Reading an antibody's grip on a YjbQ family protein

The surface this binder covers is a mixed one. A short helix offers lysines and glutamates, the neighbouring strands offer greasy side chains beside charged ones, and a few loops fill in the edges with backbone and small polar groups. A binder that settles here has to satisfy charge, grease and exposed backbone all at once.

The target is a YjbQ family protein from Thermoprotei, and the sequence shown may be one domain of it. The binder is an antibody Fv, a heavy and a light variable domain, written here with the prefixes H: and L:. Residues are numbered sequentially along each chain shown. Structures and outcomes alike are computed here, not measured, and whether any of these designs really binds is unknown.

Target sequence: MPNVLEIPMKGEYDVYDITHEISKYAKENNVQNGIIIVYSKDPLVRFITIEYDADLLLDFKKLLSEIAGDNRFLKASILSPSITIPVINGRLELGSFQQIVVLDLNEREGTRKICFLAVEY

Starting design: VH: QVHLQQSGAELMKPGASVKISCKATGYSLNFRYLEWVKQRPGHGLEWLGEIYPYNGKTHYNEKFKGKATFTTDTSSNTAYMQLSSLTSEDSAVYYCSRTGDGGAMDYWGQGTSVTVSS VL: DIVMTQATPSIPVTPGESVSISCRSNKSLVQDGGVSYLYWFLQRPGQSPRLLIFRVSHRYSGVPDRFSGSGSGTAFTLRISRVEAADVGIYFCLQISDDPYTFGAGTKLELK

Co-folded model of the target and the binder:
């Protein structure tokens, strides 16, 4: 698993469950105990920790519109451009029913770059 | 939309090598893991390994290391698998499959039949 | 290697019946987050495998709601309600929780 993953996304609140790719990154880089930082330089690509469930994700999108209206950059500003995941004994320290989800706030479909960094003890 | 088109059936002699193609349309091959899977009657499905075409990184099932070699040509959006030193045990249908979100093998090629004659 | 066992090689069915197909692993498939990377596929005669269920219980797009998955840990079930003639074929489970990825041997669903 490379330190940069490019994923095709449709824009307009598209979502991608990236949890499996993060797990592959940790395994392939032999990260046993440490942290993985996942981030994007795209100002409209964001990360959330949520169950990858269609109804919950739809409700999340509605919540964003209630808080920030129609402004994509305002929506982006209240979400994280990065996420940090602890790794213990080779496994991601995620809570029950939690996935790491990429949210695409871009208007048009395109390729989004997701970067990975590992810090080991 | 997303489609994986594999090359046609191959009739091969023992000891030869064969190269199977898998052409992707509807997405860029660079951006997803591509899996290779072997199917023999009576032996089910076996995962051969995967490639991430963006950086060419491969991961082989240890059972098939040295038998299968994965490559890509990103300019033609096509992946390849080469099988070397063919024996009758290599007679099978071979599939390519894309890995989507959550690790799902969501799109499969139509399969390529390889027959190794004696 | 994680061994995936589908103990029943063939299940004869009558259209309209419900059927369950079992898959067991010799090691837990659970990852942190409580998620098992367990998948179900259907291969109809002469066709490539088709994804039905991802991560134990989630139906893939376009899969009828009469297909459902359940289980956790080492034991998993695919349930098909109101079986149709188009449902005949071989059903495989797949795990990708650990390398190498491994399939069950398959369970053939056939009409009586």

In the starting model, the heavy chain lies over the target's Leu5, Glu6 and Pro8 and reaches the helix, where H:Glu50 pairs with the target's Lys24 and H:Lys57 with its Glu28. The light chain covers the loop from Arg91 to Phe97 and touches His20 and Asp17. Changes are tried one design after another, each on the baseline, meaning the best design so far.

Q: H:Tyr54 sits in CDR-H2 and packs against the target's Glu6. Would H:Tyr54Arg be a step backward for this binder?

A: Yes, binding is predicted to worsen, and the baseline stays as it is. One might hope for an arginine to pair with Glu6, but the model gives the new side chain no position worth trusting. The contacts therefore don't explain the result.

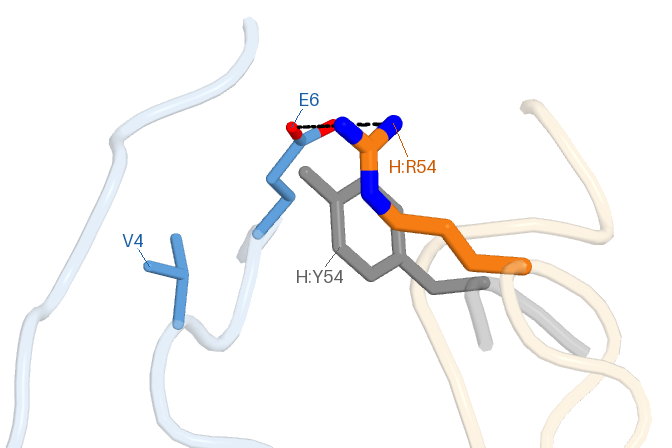
H:Tyr54Arg in close-up, with the old side chain in gray, the new one in orange and the target's Val4 and Glu6 in blue. Dashes in these pictures mark polar contacts in a single prediction; the text follows the consensus of the predictions, so the two can differ.

Q: H:Arg32, in CDR-H1, lies against the target's Pro8. Sort H:Arg32Pro into one of three bins: stronger binder, weaker binder, or no change.

A: Stronger binder, by prediction, so H:Pro32 joins the baseline. The proline rests on the target's Leu5. Next to it, H:Phe31 gives up Thr111 and now packs on Ile7 and Tyr16, while the backbone of H:Gly100 hydrogen-bonds to Tyr16. A likely reason is that an uncharged, nonpolar residue suits this greasy patch better than a charged one.

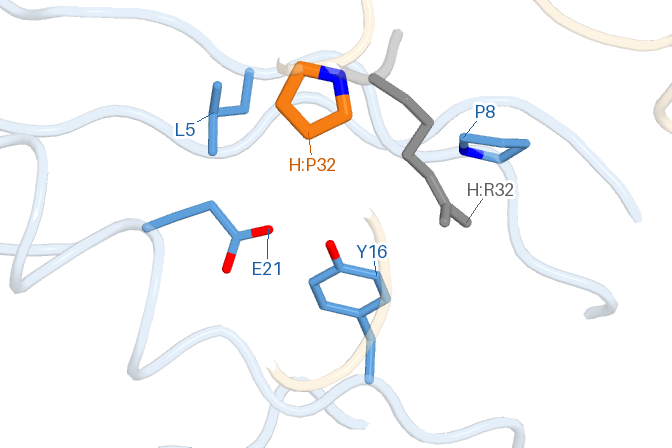
H:Arg32Pro in close-up, beside the target's Leu5, Pro8, Tyr16 and Glu21.

Q: H:Asn30, also in CDR-H1, makes only marginal contact with the target's Glu6. Does H:Asn30Arg make the binder's association with the target less stable?

A: No, stability is predicted to be about the same, and the change is not carried forward. This happens even though the arginine forms a salt bridge with Glu6 and H:Tyr52 now packs on Pro2. Perhaps the gain in charge pairing is offset by the cost of taking water away from two charged groups.

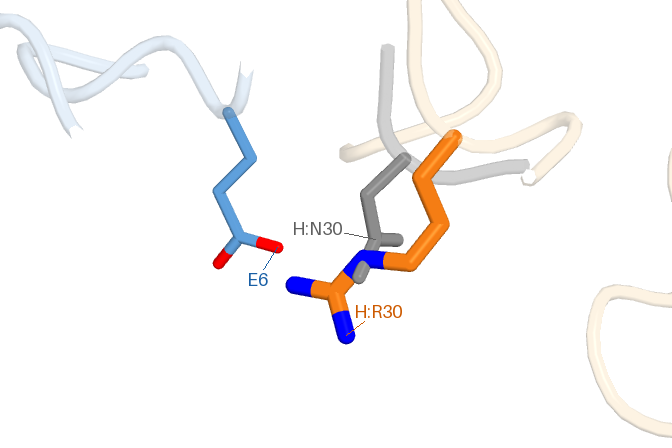
H:Asn30Arg in close-up, facing the target's Glu6.

Q: H:Thr99 in CDR-H3 just brushes the target's His20. Is H:Thr99Glu tolerated without loss of affinity?

A: Yes, tolerated, with predicted affinity essentially unchanged; the baseline keeps its threonine. The glutamate hydrogen-bonds to His20 and forms a salt bridge with Lys24. Elsewhere, H:Tyr54 packs on Glu6 and L:Asp32 hydrogen-bonds to Ser23. H:Glu50 already offers Lys24 a negative partner, so a second one may add little.

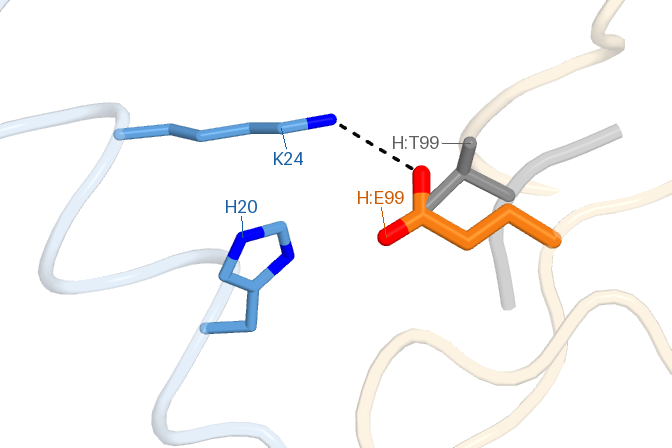
H:Thr99Glu in close-up, near the target's His20 and Lys24.

Q: Now three changes arrive together. H:Pro32 packs on the target's Leu5, H:Tyr33 on its Lys24, and L:Ile96, in CDR-L3, on its His20. Would H:Pro32Asp, H:Tyr33His and L:Ile96Gln be a step backward for this binder?

A: Yes, and a large one: binding is predicted to be far worse, and the baseline holds. None of the three new side chains has a dependable modelled position. Two nonpolar residues have become polar or charged, which may well hurt, but the trio cannot say which change matters most.

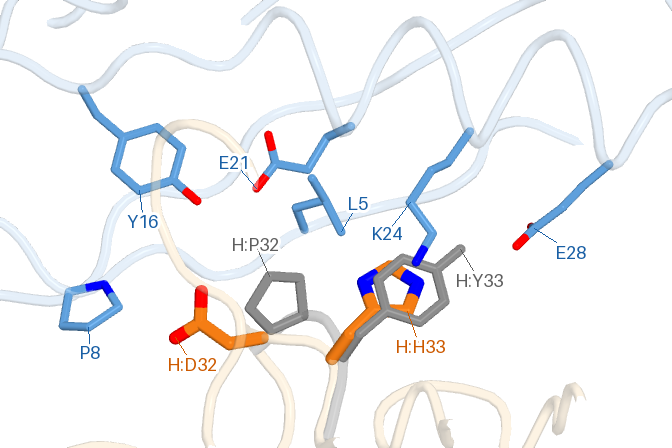
H:Pro32Asp and H:Tyr33His laid onto the earlier design's pose, with the target's Leu5, Pro8, Tyr16, Glu21, Lys24 and Glu28.

Q: L:Phe54 is a framework residue, yet it packs on the target's Tyr52. Sort L:Phe54Leu: stronger binder, weaker binder, or no change?

A: No change to speak of, by prediction, and phenylalanine stays in the baseline. The leucine holds no lasting contact with the target. Around it, L:Val35 begins to pack on Gln99 while L:Arg55 stops doing so. The smaller side chain loses a ring against Tyr52, and the model suggests this edge contact can be spared.

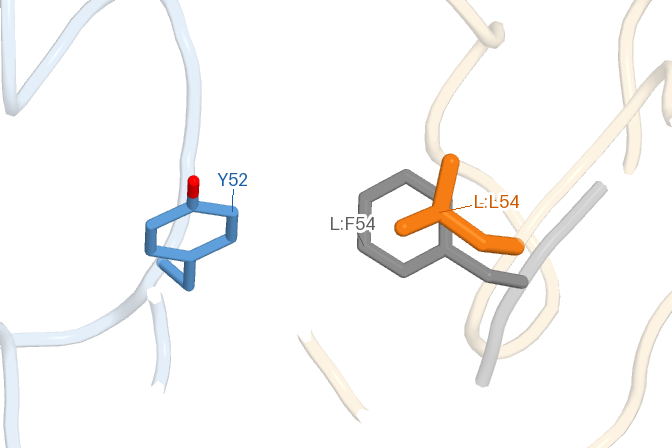
L:Phe54Leu in close-up, by the target's Tyr52.

Q: Return to H:Tyr54, which in the current baseline packs on the target's Val4. Does H:Tyr54His make the association less stable?

A: No, stability is predicted to be about the same, and tyrosine remains. The histidine keeps only a glancing contact with Glu6. Set beside the arginine tried earlier, this hints that an aromatic ring is easier to accommodate here than a long charged chain.

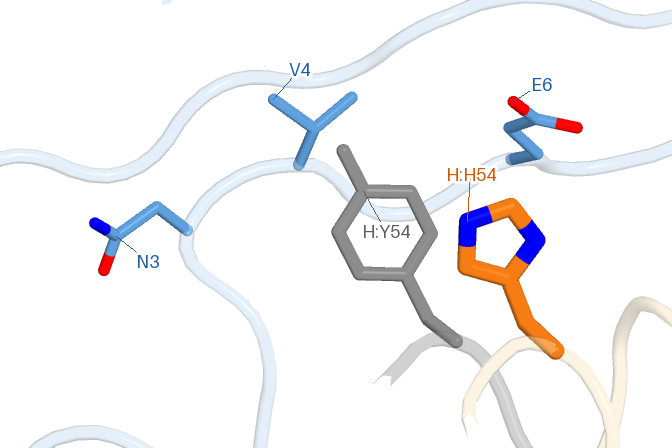
H:Tyr54His in close-up, around the target's Asn3, Val4 and Glu6.

Q: L:Gly34 in CDR-L1 has no side chain to offer and only grazes the target's Phe97. Is L:Gly34Asp tolerated without loss of affinity?

A: Yes, and predicted affinity even improves, so L:Asp34 enters the baseline. The aspartate hydrogen-bonds to the target's Ser96 and packs on it, and L:Asp32 gains a hydrogen bond to Ser23. The likely reason is simple: a small polar side chain now meets a polar partner where there was almost nothing.

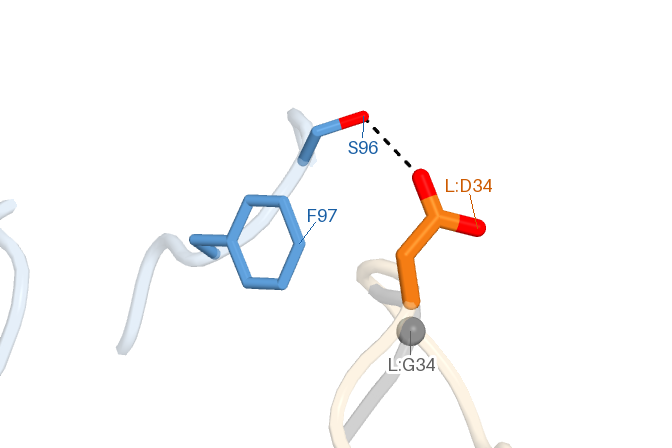
L:Gly34Asp in close-up, at the target's Ser96 and Phe97.

Q: Another group of three. H:Gly102, in CDR-H3, and L:Gly33, in CDR-L1, each make a backbone-to-backbone hydrogen bond, the first with the target's Asp17 and the second with its Phe97. L:Ile96 packs on His20. Would H:Gly102Thr, L:Gly33Trp and L:Ile96Leu be a step backward?

A: Yes, binding is predicted to be far worse, and the baseline is kept. The model cannot place any of the three replacements with confidence. Side chains added at two glycines may disturb the close backbone contacts, though the blame cannot be divided among the changes.

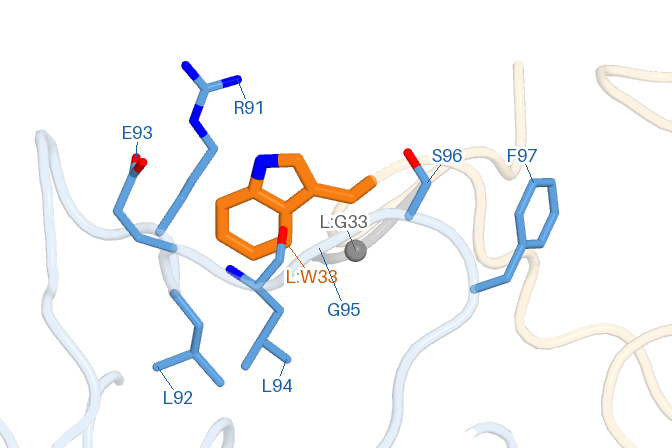
L:Gly33Trp in close-up, along the target's loop from Arg91 to Phe97.

Q: H:Gly100 in CDR-H3 lies close to the target's Tyr16 and Glu21 but hardly contacts them. Sort H:Gly100Leu: stronger binder, weaker binder, or no change?

A: Weaker binder, and by a wide margin in the prediction; glycine stays. The leucine has no trustworthy placement, so there are no new contacts to read. The probable reason is size: a bulky side chain appears where the baseline has none.

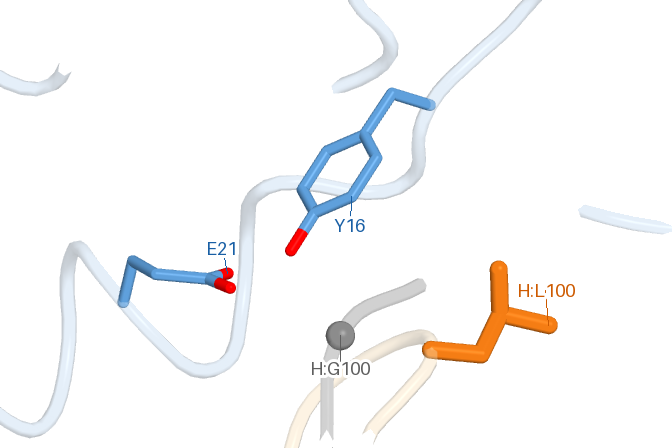
H:Gly100Leu laid onto the earlier design's pose, with the target's Tyr16 and Glu21.

Q: Three more changes come together. H:Asn30 still barely reaches the target's Glu6. H:Asp101, in CDR-H3, packs on Tyr16 and Tyr52 and hydrogen-bonds to Tyr52 and to the backbone of Asp17, while its own backbone bonds to Tyr16. L:Arg55, in CDR-L2, has a salt bridge with Asp17 and also holds Tyr52 and Gln99. Do H:Asn30Arg, H:Asp101Pro and L:Arg55Tyr make the association less stable?

A: No, the association is predicted to become more stable, and all three changes join the baseline. H:Arg30 pairs with Glu6, H:Pro101 packs on Tyr16, Asp17 and Tyr52, and L:Tyr55 hydrogen-bonds to Asp17 while packing on it and on Gln99. H:Tyr33 loses its contact with Met1. Several polar bonds give way to packing, which may suit the tyrosines here. H:Asn30Arg alone made little difference earlier, but the gain still belongs to the group.

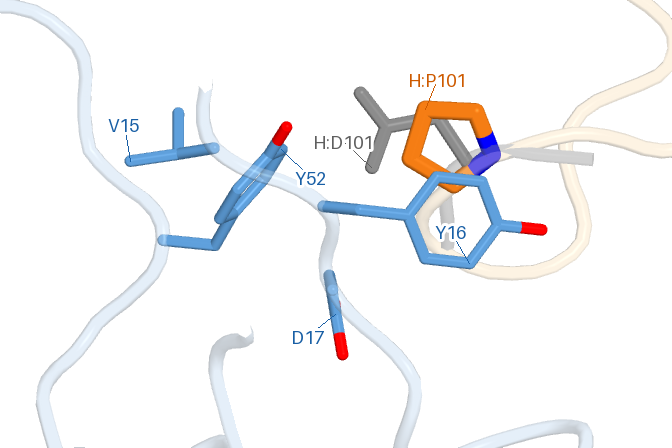
H:Asp101Pro in close-up, among the target's Val15, Tyr16, Asp17 and Tyr52.

Q: L:Gly33 keeps its backbone-to-backbone hydrogen bond with the target's Phe97. Is L:Gly33Arg, tried alone, tolerated without loss of affinity?

A: No, some affinity is predicted to be lost, and glycine stays in the baseline. The arginine side chain hydrogen-bonds to the backbone of Leu94 and packs on Leu94 and Gly95, and H:Tyr33 touches Met1 again. But the bond with Phe97 is gone, as are the salt bridge from H:Lys57 to Glu28 and the packing of L:Val35 on Phe97 and of L:His58 on Asp53. The new contacts probably don't repay those losses.

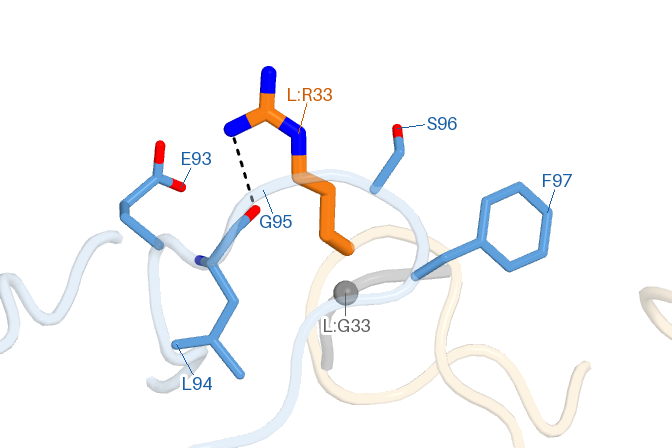
L:Gly33Arg in close-up, by the target's Glu93, Leu94, Gly95, Ser96 and Phe97.

Q: L:Asp99 in CDR-L3 has no lasting contact with the target. Would L:Asp99Glu be a step backward for this binder?

A: No, a step forward, by prediction, and L:Glu99 is carried into the baseline. The glutamate forms a salt bridge with the target's Lys24. H:Tyr33 packs on Met1, H:Tyr52 on Pro2, and H:His59 hydrogen-bonds to Glu28, while H:Lys57 loses its salt bridge with Glu28 and L:Asp34 its packing on Ser96. The charge is the same as before, so the likely difference is the longer side chain, which lets it reach the lysine.

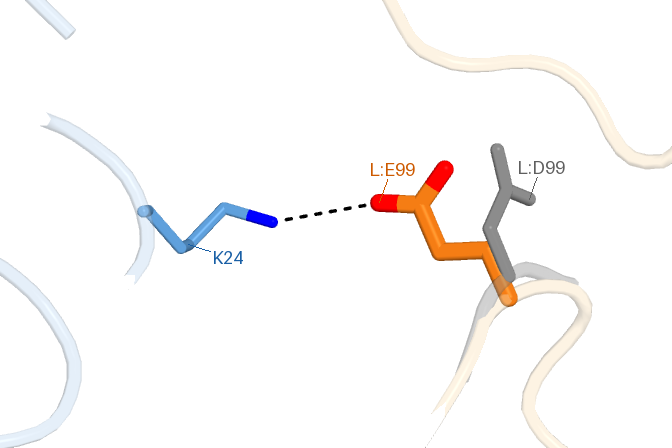
L:Asp99Glu in close-up, facing the target's Lys24.

Q: Again three at once. H:Gly100 sits lightly by the target's Tyr16, L:Val35 in CDR-L1 packs on Phe97, and L:Tyr55 hydrogen-bonds to Asp17 and packs on Gln99. Sort H:Gly100Thr, L:Val35Gly and L:Tyr55Arg, the last a return to the starting residue: stronger, weaker, or no change?

A: Weaker, and far weaker in the prediction, so the baseline is untouched. No new side chain is placed reliably. Removing the valine takes away a nonpolar contact with Phe97, which may contribute, but the three effects cannot be separated.

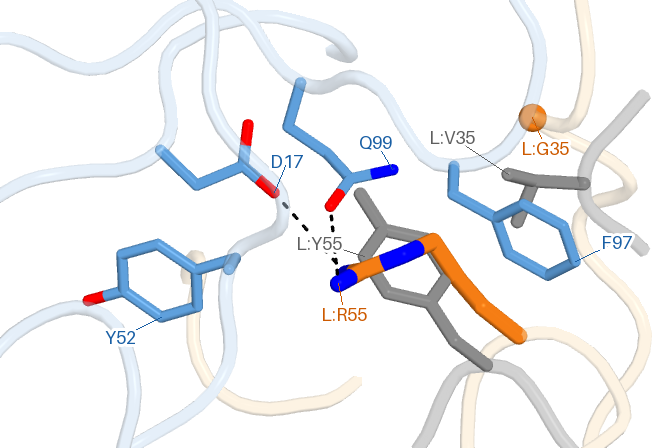
L:Tyr55Arg and L:Val35Gly in close-up, with the target's Asp17, Tyr52, Phe97 and Gln99.

Q: L:Phe54 packs on the target's Tyr52, and leucine there made little difference. Does L:Phe54Trp, a larger aromatic, make the association less stable?

A: Yes, the association is predicted to become much less stable, and phenylalanine stays. Oddly, the tryptophan still packs on Tyr52; the only listed loss is the packing of L:His58 on Asp53. That hardly accounts for so large a drop. Excess size is a possible cause, since the smaller leucine is accepted.

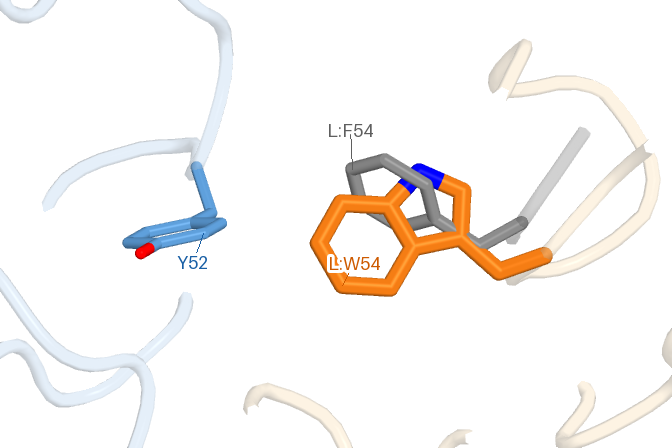
L:Phe54Trp in close-up, against the target's Tyr52.

Q: One more trio. H:Tyr33 packs on the target's Met1 and Lys24 and hydrogen-bonds to Glu28. The backbone of L:Val30, in CDR-L1, bonds to Arg91, and L:Val35 packs on Phe97. Are H:Tyr33Glu, L:Val30Thr and L:Val35Tyr tolerated without loss of affinity?

A: No, affinity is predicted to fall, and the baseline stands. There are real gains: H:Glu33 pairs with Lys24, L:Thr30 hydrogen-bonds to Lys27 and packs on it, L:Tyr35 bonds to Glu51, and H:Lys57 recovers its salt bridge with Glu28. Yet H:Glu33 also sits near the like-charged Glu21, and the contacts with Met1 and Phe97 are lost. That repulsion may contribute, though no single change can be held responsible.

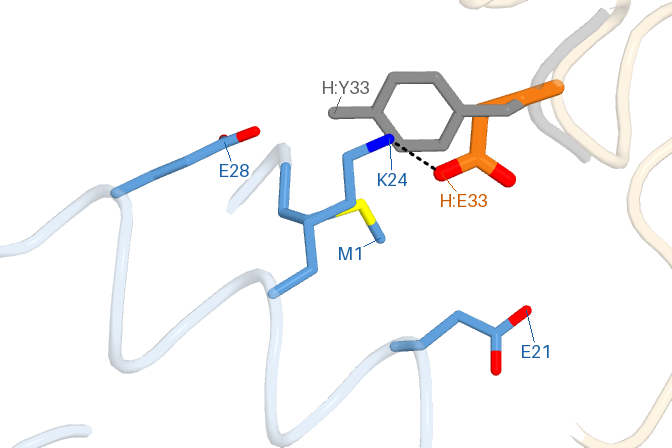
H:Tyr33Glu in close-up, among the target's Met1, Glu21, Lys24 and Glu28.

The best design is therefore the baseline that took in L:Asp99Glu. It differs from the start by H:Asn30Arg, H:Arg32Pro, H:Asp101Pro, L:Gly34Asp, L:Arg55Tyr and L:Asp99Glu, and it is predicted to bind far better than the start.

Final design: VH: QVHLQQSGAELMKPGASVKISCKATGYSLRFPYLEWVKQRPGHGLEWLGEIYPYNGKTHYNEKFKGKATFTTDTSSNTAYMQLSSLTSEDSAVYYCSRTGPGGAMDYWGQGTSVTVSS VL: DIVMTQATPSIPVTPGESVSISCRSNKSLVQDGDVSYLYWFLQRPGQSPRLLIFYVSHRYSGVPDRFSGSGSGTAFTLRISRVEAADVGIYFCLQISDEPYTFGAGTKLELK

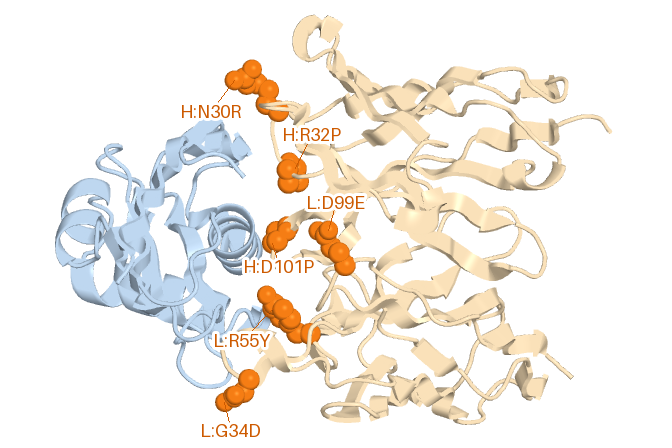
The whole final complex, with the target in pale blue, the binder in pale orange and the side chains that differ from the start as orange spheres.

What, then, does this target want from a binder? The predictions favor a nonpolar residue at H:32, over Leu5, with H:Phe31 beside it reaching Ile7, Pro8 and Tyr16. They favor acids that can reach Lys24: H:Glu50 does so from the start, and L:Glu99 adds a second with a clear gain. Still, H:Glu99 also reached that lysine and gained nothing, so a new salt bridge is no guarantee. At L:34, a small polar side chain that meets Ser96 is favored over glycine.

The predictions advise keeping H:Gly100 and L:Gly33 bare. Leucine alone at the first and arginine alone at the second both cost binding, and the bulkier groups tried there with other changes did no better. At L:54, phenylalanine or leucine will do, but tryptophan is best avoided; at H:54, tyrosine or histidine will do, but arginine is not favored.

Other lessons are softer, because the changes came in groups. Arginine at H:30, proline at H:101 and tyrosine at L:55 help as a set. H:Tyr33, H:Gly102, L:Val35 and L:Ile96 look worth keeping, since every design that altered them was predicted to be weaker, but none was tested alone.